# Side-chain substitutions in a minibinder against a Leptospira anti-sigma factor antagonist

The site on this Leptospira anti-sigma factor antagonist posed a problem of mixed chemistry. Its largely helical surface presented leucine, isoleucine and methionine among hydroxyl, amide and charged groups, so a binder had to cover nonpolar surface without stranding the polar atoms beside it.

Target sequence: METKPNSMSHKNNEMKISIENISSSGTLPGPAVIIQVQGDINLFSAKELKDTFNELIEKKIYLLLVDLSGVRTMDSSGIATFIGAQNRLNKIPCAGLALYSLPQQIEKMLELTRLKALFRTAPDLSEAIRIFSI

Starting 88-residue minibinder: GEAENRRREERLRRMLAAKDFPLAIAYIAENLYAVLMMRERGDDPGEVEGLRQLVLRERALFLEAYRAEYGPRDQWYLIVSSRAEELL

Backbone model:
């Protein structure tokens, strides 16, 4: 990990993003990727996540399946990032965002605050793919 | 306390002035979650009530600003205006 002087106070390198293309499947209406997020999604790291979503959409990859199993914490900045990506994708035919394998604490927060209804969620990758299968 | 709640409300007002509705609703949910966790822990009733009143004000501000921008039939407005109030 490369560090710079401005990292002393914030340590935003505590989040990692991995992207994996899903092999072409006869059931999906277009290109899809798995976006695995590990660590903390907060004010300092949410920009990288937002930029990742925007870059994928600009490359016309409109099926974004986000693996949250490695996420330790998520605050309002993280939630807003997912809402923003979903709103952009909702304007595109055959596009969407799915969140899957939500850690229990994060799922509890979304359920208790009634935000879970804003999102397409699934327990695992197989069910997340099924959300978009035709 | 009261001073922290005033700062929370001012932050929300800035988000709404910037029309950053995704951040505003996520921020309100974060504050709502805090109320629920404080109740579960048995925190000081006065502090719980103060934060509860803050969340009620924040929701009202959000709904007014959102409705002014997108109208009452938008799906976000319907989701925000439903069921979450029962938790308070």
């Amino acid at each position: 990990m490369e560090t710079k002087p401005n990292s002393m106070s914030h340590k935003n390198n505590e989040m990692k993003i991995s992207i994996e293309n899903i092999s072409s499947s006869g059931t999906l209406p277009g290109p899809a990727v798995i976006i695995q997020v590990q660590g903390d999604i907060n004010l300092f790291s949410a920009k990288e996540l937002k930029d990742t979503f925007n870059e994928l959409i600009e490359k016309k990859i409109y099926l974004l399946l986000v693996d949250l199993s490695g996420v330790r914490t998520m605050d309002s900045s993280g939630i807003a990032t997912f809402i923003g990506a979903q709103n952009r994708l909702n304007k595109i035919p055959c596009a969407g965002l799915a969140l899957y394998s939500l850690p229990q604490q994060i799922e509890k927060m979304l359920e208790l605050t009634r935000l879970k209804a804003l999102f397409r969620t699934a327990p695992d990758l197989s069910e997340a793919i099924r959300i978009f299968s035709i | 306390g009261e001073a922290e709640n005033r700062r929370r409300e001012e932050r929300l007002r800035r988000m709404l002035a910037a029309k950053d509705f995704p951040l505003a609703i996520a921020y309100i949910a974060e504050n709502l979650y805090a109320v629920l966790m404080m109740r579960e822990r048995g925190d000081d009733p006065g502090e719980v009530e103060g934060l509860r009143q803050l969340v009620l004000r924040e929701r009202a501000l959000f709904l007014e600003a959102y409705r002014a921008e997108y109208g009452p039939r938008d799906q976000w407005y319907l989701i925000v205006s439903s069921r979450a109030e029962e938790l308070l």

Every structure and binding outcome described here was predicted by computation rather than measured.

Initially, binder helix 2 lay across target S76, I79, A80, I83, M109, L112, T113 and L115, while helix 4 met target I83, N87, R114 and L118. In each round, a script altered the best binder so far, termed the template. Substitution names always refer to the binder.

## Round 1: L23V and I79R

Predicted affinity for the target after L23V and I79R was greatly reduced. On helix 2, V23 kept the leucine's contact with target A80. On helix 4, R79 lost the isoleucine's packing against target L118, which binder V80 met instead. A charge probably suited this nonpolar neighbour poorly, although neither substitution was tested alone. The starting design remained the template.

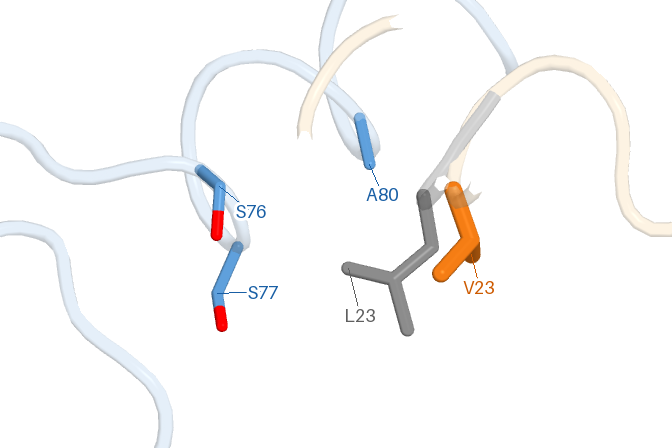
L23V is shown with the old side chain in gray, the new one in orange, and target S76, S77 and A80 in blue. Each close-up shows one of several predicted models, with close polar atoms joined by dashes; a bond that most other predictions lack is treated as absent in the text.

## Round 2: L23I and A26Q

Against the template, L23I with A26Q was predicted to bind far more weakly. Binder L23 had touched target A80, and A26 had nestled against target S76, I79 and A80. The variant could not be placed reliably, perhaps because glutamine needed more room than alanine's methyl group.

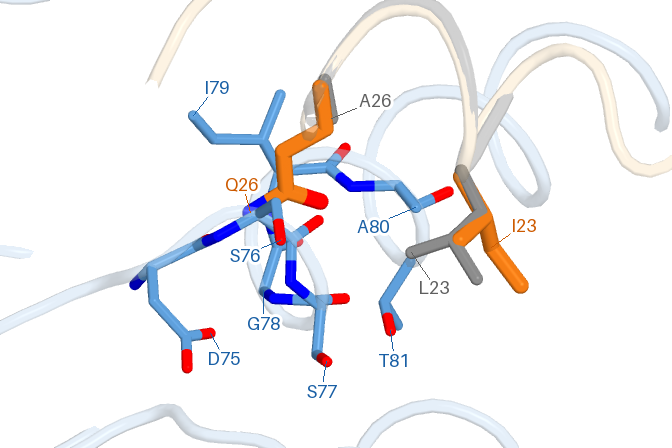
A26Q and L23I are overlaid on the earlier pose, near target S76, I79 and A80.

## Round 3: A34R

Seemingly, the A34R variant's modelled affinity was about the same as the template's. Neither side chain at this helix 2 position made steady contact with the target. Elsewhere, binder V80 replaced binder I79 against target L118, and binder W76 left target I83. The substitution was not kept.

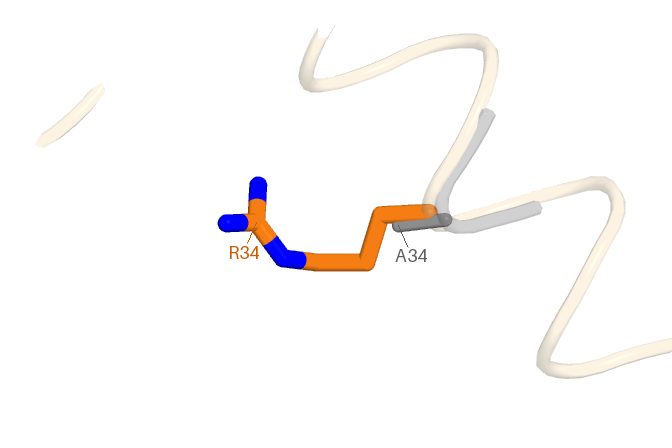
A34R is shown with no target residue close enough to be drawn.

## Round 4: A26I

After A26I, computed affinity fell sharply. Alanine's fit against target S76, I79 and A80 gave way to an uncertain binding mode. This single change suggested that helix 2 approached the target too closely here to admit a branched side chain, even a nonpolar one.

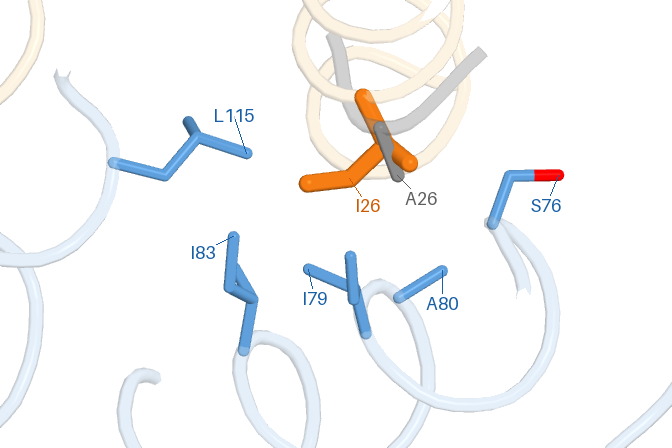
A26I is shown with target S76, I79, A80, I83 and L115.

## Round 5: A26L

Relative to the template, A26L gave much weaker predicted binding. No dependable complex emerged. Leucine branches farther from the backbone than isoleucine, so the shared difficulty beside target S76, I79 and A80 was probably volume.

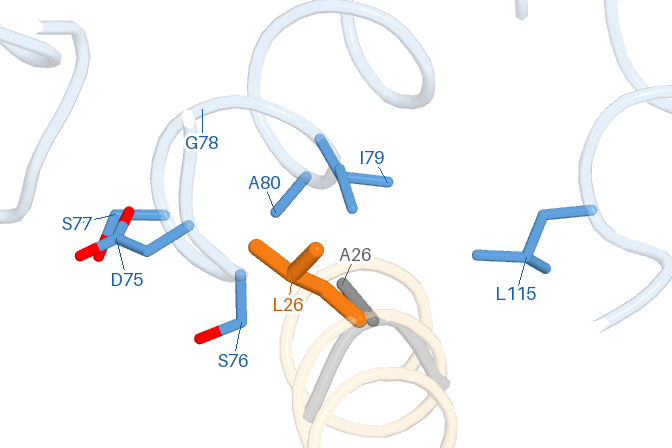
A26L is overlaid on the earlier pose, near target S76, I79, A80 and L115.

## Round 6: E40D

The E40D variant's predicted affinity appeared lower than the template's. On helix 2, E40 had just grazed target K108, whereas D40 made no lasting contact. Aspartate keeps the negative charge but is one methylene shorter, which suggested that reach toward the lysine mattered.

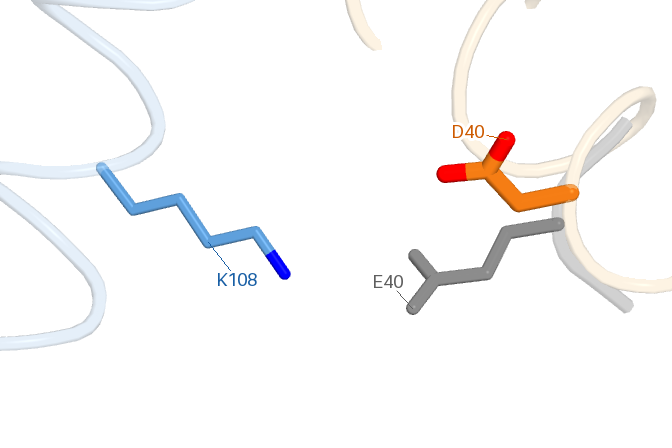
E40D is shown with target K108.

## Round 7: W76K

Predicted affinity after W76K was improved, and the variant became the template. On helix 4, tryptophan had rested against target I83, N87 and L118. Lysine instead donated a hydrogen bond to N87, while neighbouring binder Y77 packed against I83 and L118 and also bonded to N87.

Binder I79 and L87 lost their respective contacts with target L118 and R114. Removing the bulky indole may have let the helix settle differently, giving the target amide polar partners while tyrosine covered the nonpolar patch.

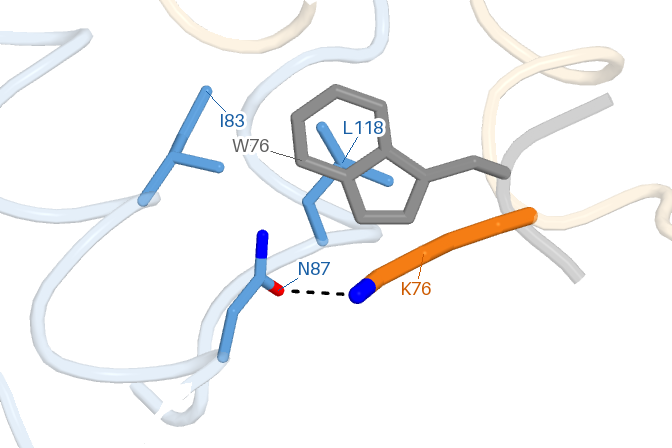
W76K is shown with target I83, N87 and L118.

## Round 8: P22Y and V80Q

Against the new template, P22Y with V80Q was weaker in predicted binding. Binder P22 had touched target I83; tyrosine also reached A80 and G84 and hydrogen-bonded to N87. Binder Q80 retained valine's contacts with target L115 and L118 and bonded to the T113 backbone.

Binder L36 and L87 gained packing too, but binder R83 lost its bond to the target L112 backbone and its contact with T113. Those losses, or the cost of placing an amide among leucines, may have outweighed the additions.

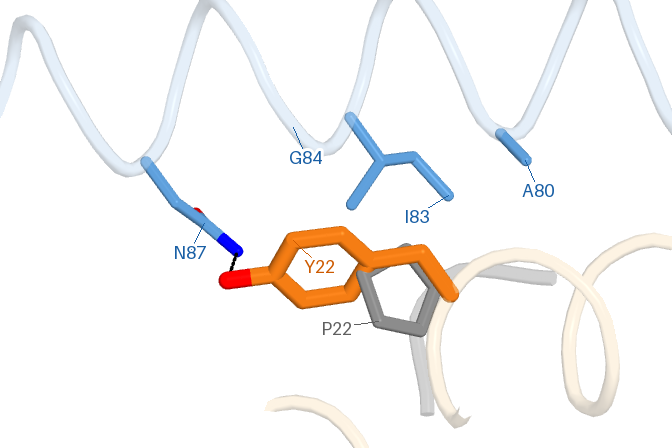
P22Y is shown with target A80, I83, G84 and N87.

## Round 9: A29L and E86N

With A29L and E86N, modelled affinity seemed far lower than the template's. Binder A29 had sat against target T113 and L115, and binder E86 had formed a salt bridge with target R114. The variant had no trustworthy placement. Crowding by leucine and loss of the negative charge were both plausible causes.

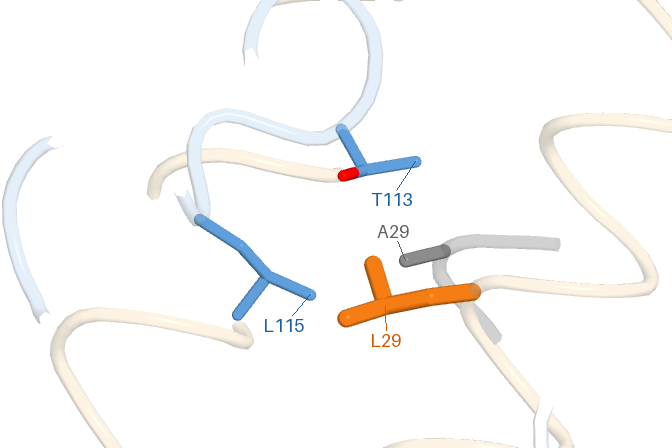
A29L is shown with target T113 and L115.

## Round 10: P22F and Y33V

Computed affinity after P22F and Y33V was much reduced. On helix 2, P22 had met target I83, and Y33 had covered target M109 and L112. The new complex was unresolved. Valine may have been too short to replace the aromatic ring, but its effect could not be separated from phenylalanine's.

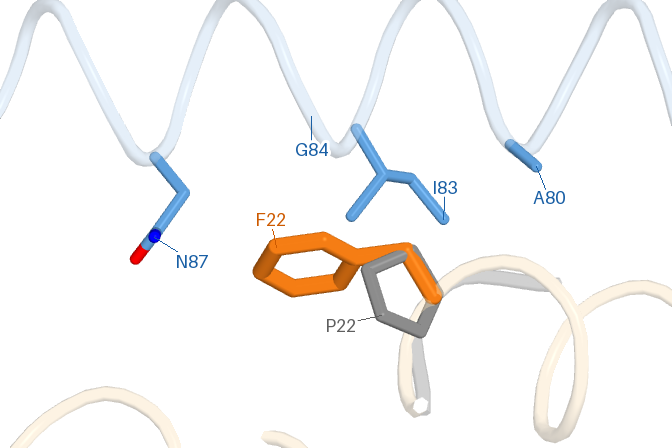
P22F is shown with target A80, I83, G84 and N87.

## Round 11: L23M and A29L

Compared with the template, L23M with A29L was expected to bind far more weakly. The contacts of binder L23 with target A80, and of A29 with target T113 and L115, gave way to an unreliable model. Both variants containing A29L had now fared badly, suggesting limited space there without proving it.

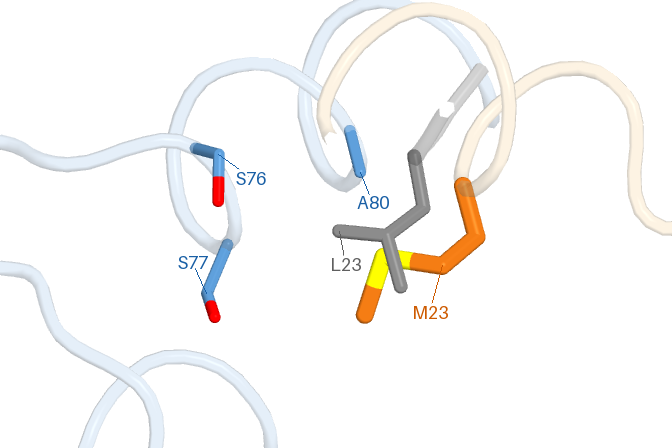
L23M is shown with target S76, S77 and A80.

## Round 12: K76F and R83F

Apparently, K76F with R83F left predicted affinity about level with the template's. Binder F76 exchanged lysine's bond to target N87 for packing against I83 and L118. Binder R83 had bonded to the target L112 backbone and touched T113 and R114; F83 only brushed T113, but removed a positive charge beside R114.

Binder Y77 lost its contacts, while binder I25 and Q75 gained some. Gains and losses may have cancelled, and the template was retained.

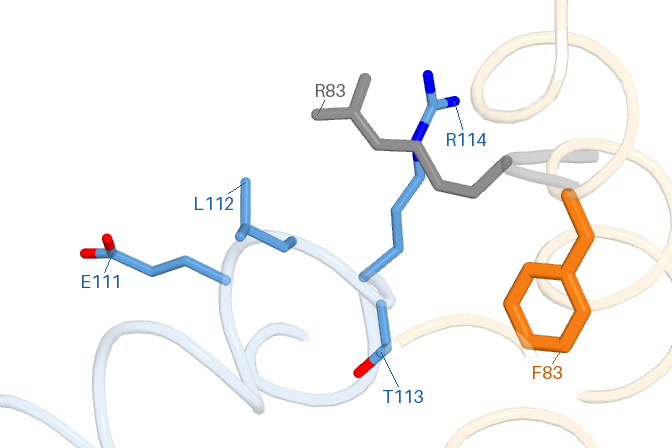
R83F is shown with target E111, L112, T113 and R114.

## Round 13: L32P and L36Q

After L32P and L36Q, predicted affinity dropped steeply. Binder L32 had leaned on target T113, and L36 had lightly touched target L112. No convincing arrangement was found for the variant. Proline lacks a backbone amide hydrogen and may have disrupted helix 2, although the polar glutamine could also have contributed.

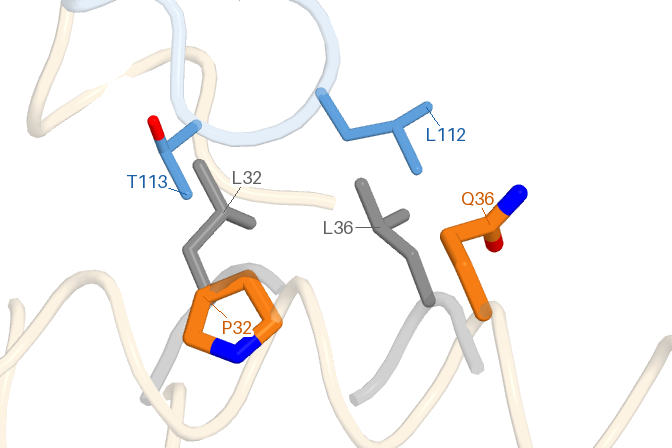
L32P and L36Q are shown with target L112 and T113.

## Round 14: P22D

P22D and the template were roughly equivalent in predicted binding. Aspartate preserved proline's contact with target I83 and added a hydrogen bond to N87. However, binder Y77 lost its own bond to N87 and its packing, while binder I25, Q75 and I79 met target leucines. This looked like an even exchange, and it was not carried forward.

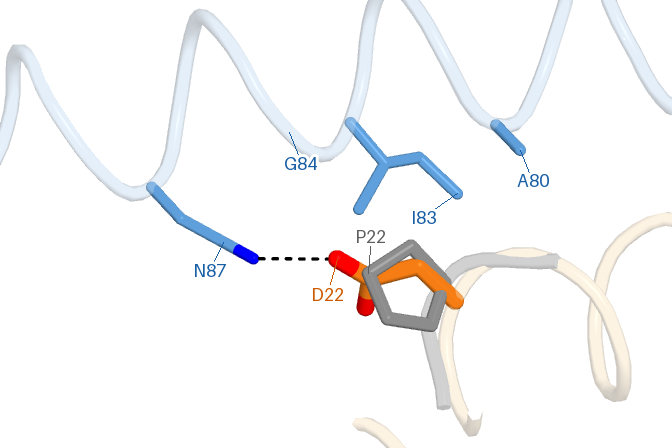
P22D is shown with target A80, I83, G84 and N87.

## Round 15: L32V and K76T

The computed affinity of the L32V and K76T variant appeared far below the template's. Binder V32 lost leucine's contact with target T113, and T76 gave up lysine's bond to target N87, merely skimming L118. The salt bridge from binder E40 to target K108 also disappeared. Both replacements were shorter and β-branched, so either could have cost reach or helix stability.

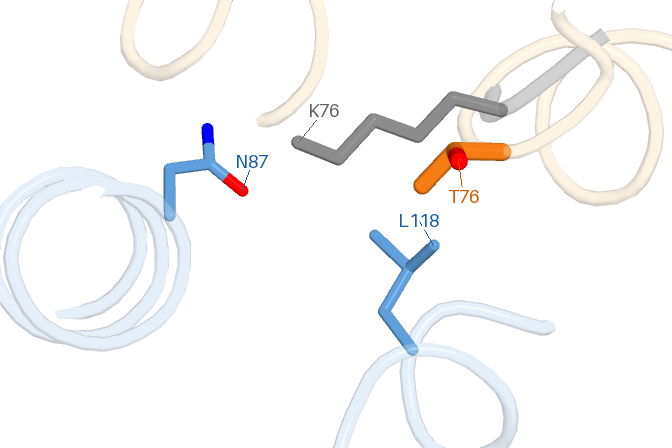
K76T is shown with target N87 and L118.

## Round 16: A26L

Predicted affinity after A26L, now on the template carrying W76K, was again greatly reduced. Where alanine had fitted against target S76, I79 and A80, leucine yielded no credible pose. The change on helix 4 had apparently not eased the constraint on helix 2.

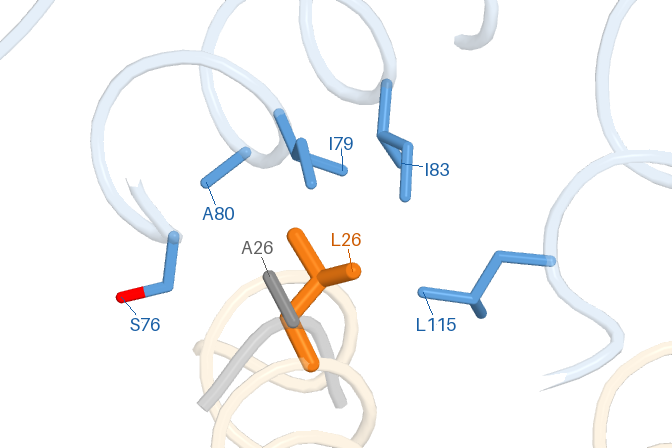
A26L is shown with target S76, I79, A80, I83 and L115.

## Round 17: A26V and V80M

Versus the template, A26V with V80M was far weaker in modelled binding. Binder A26 had faced target S76, I79 and A80, and binder V80 had met target L115 and L118; the variant's contacts were indeterminate. Even valine may have been too large at position 26, though methionine's share was unknown.

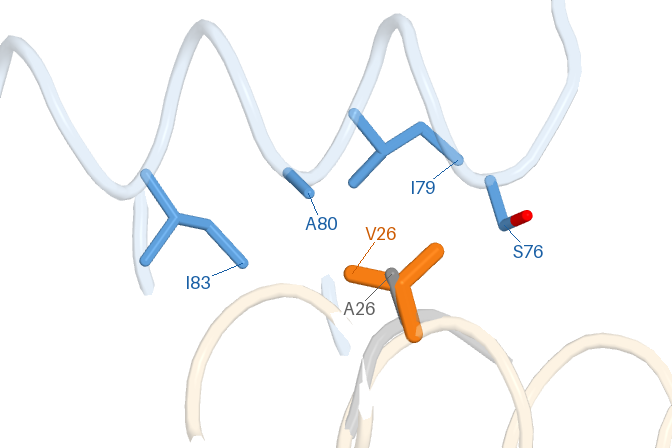
A26V is shown with target S76, I79, A80 and I83.

## Round 18: E10A and R83Y

Seemingly, E10A with R83Y gave higher predicted affinity than the template, and both were carried forward. Position 10, on binder helix 1, had no steady target contact before or after. Binder Y83 replaced arginine's bond to the target L112 backbone with one to the T113 backbone, and still packed against T113. It also removed the like charge near target R114, which plausibly helped.

Binder I25 gained packing against target L115, and binder Q75 touched target L118 and bonded to the A117 backbone. Binder Y77 left target I83 and N87, and binder E30 lost its bond to the target S76 backbone.

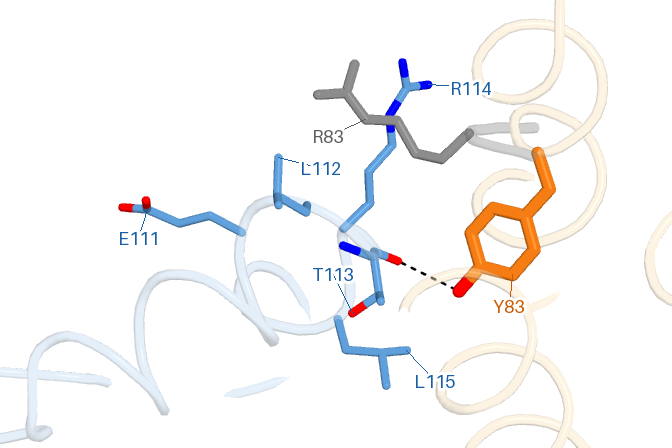
R83Y is shown with target E111, L112, T113, R114 and L115.

## Round 19: Y83F

Predicted affinity after Y83F was sharply reduced, so tyrosine stayed. Lacking the hydroxyl, binder F83 lost the bond to the target T113 backbone and lay against L115 instead. Binder Q75 lost its contacts with target A117 and L118, and binder I79 left target R114. This isolated change suggested that the hydroxyl helped position helix 4 in this template.

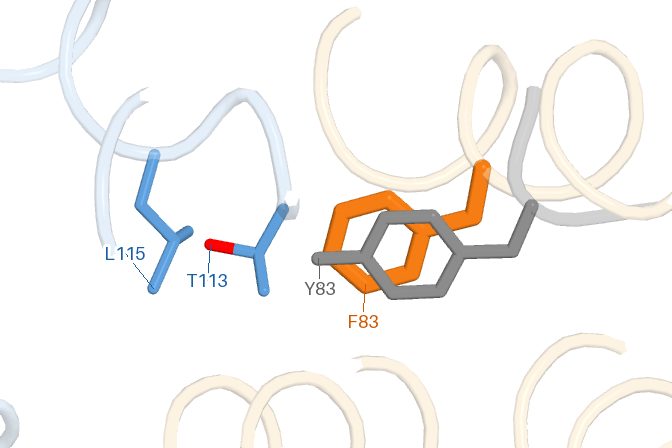
Y83F is shown with target T113 and L115.

## What the target wanted from a binder

The best design came from round 18, carried E10A, W76K and R83Y, and had a confidently modelled interface. Its predicted binding was far better than the starting design's.

Final sequence: GEAENRRREARLRRMLAAKDFPLAIAYIAENLYAVLMMRERGDDPGEVEGLRQLVLRERALFLEAYRAEYGPRDQKYLIVSSYAEELL

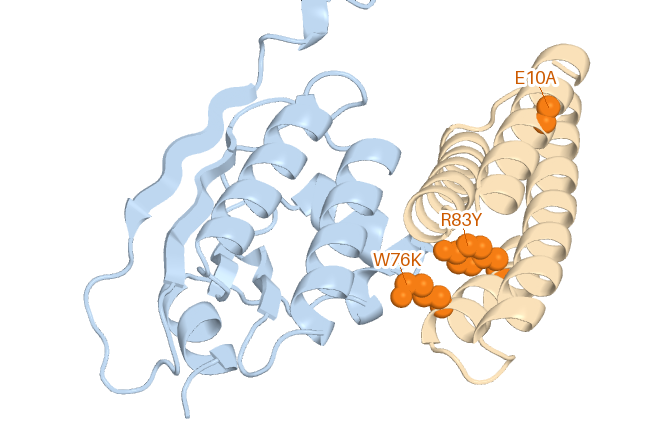
The final complex is shown with the target in pale blue, the binder in pale orange, and E10A, W76K and R83Y as orange spheres.

On binder helix 2, the predictions favored alanine at position 26, against target S76, I79 and A80, and less certainly at position 29. Binder P22, L23, I25, L32 and Y33 supplied the surrounding nonpolar packing. Binder E30 hydrogen-bonded to target S76, and glutamate was preferred to aspartate at position 40, opposite target K108.

On helix 4, they favored lysine over tryptophan at position 76, although in the final model it touched target L118 rather than bonding to N87. Position 83 did best with tyrosine, an uncharged donor to the target T113 backbone. Binder Q75 and I79 covered target L118, while binder S82 and E86 gave target R114 polar and charged partners.

The predictions argued most clearly against enlarging binder A26, shortening E40 or removing the Y83 hydroxyl. Paired substitutions also cast doubt on bulk at binder position 29, proline or valine at 32, valine at 33 and arginine at 79.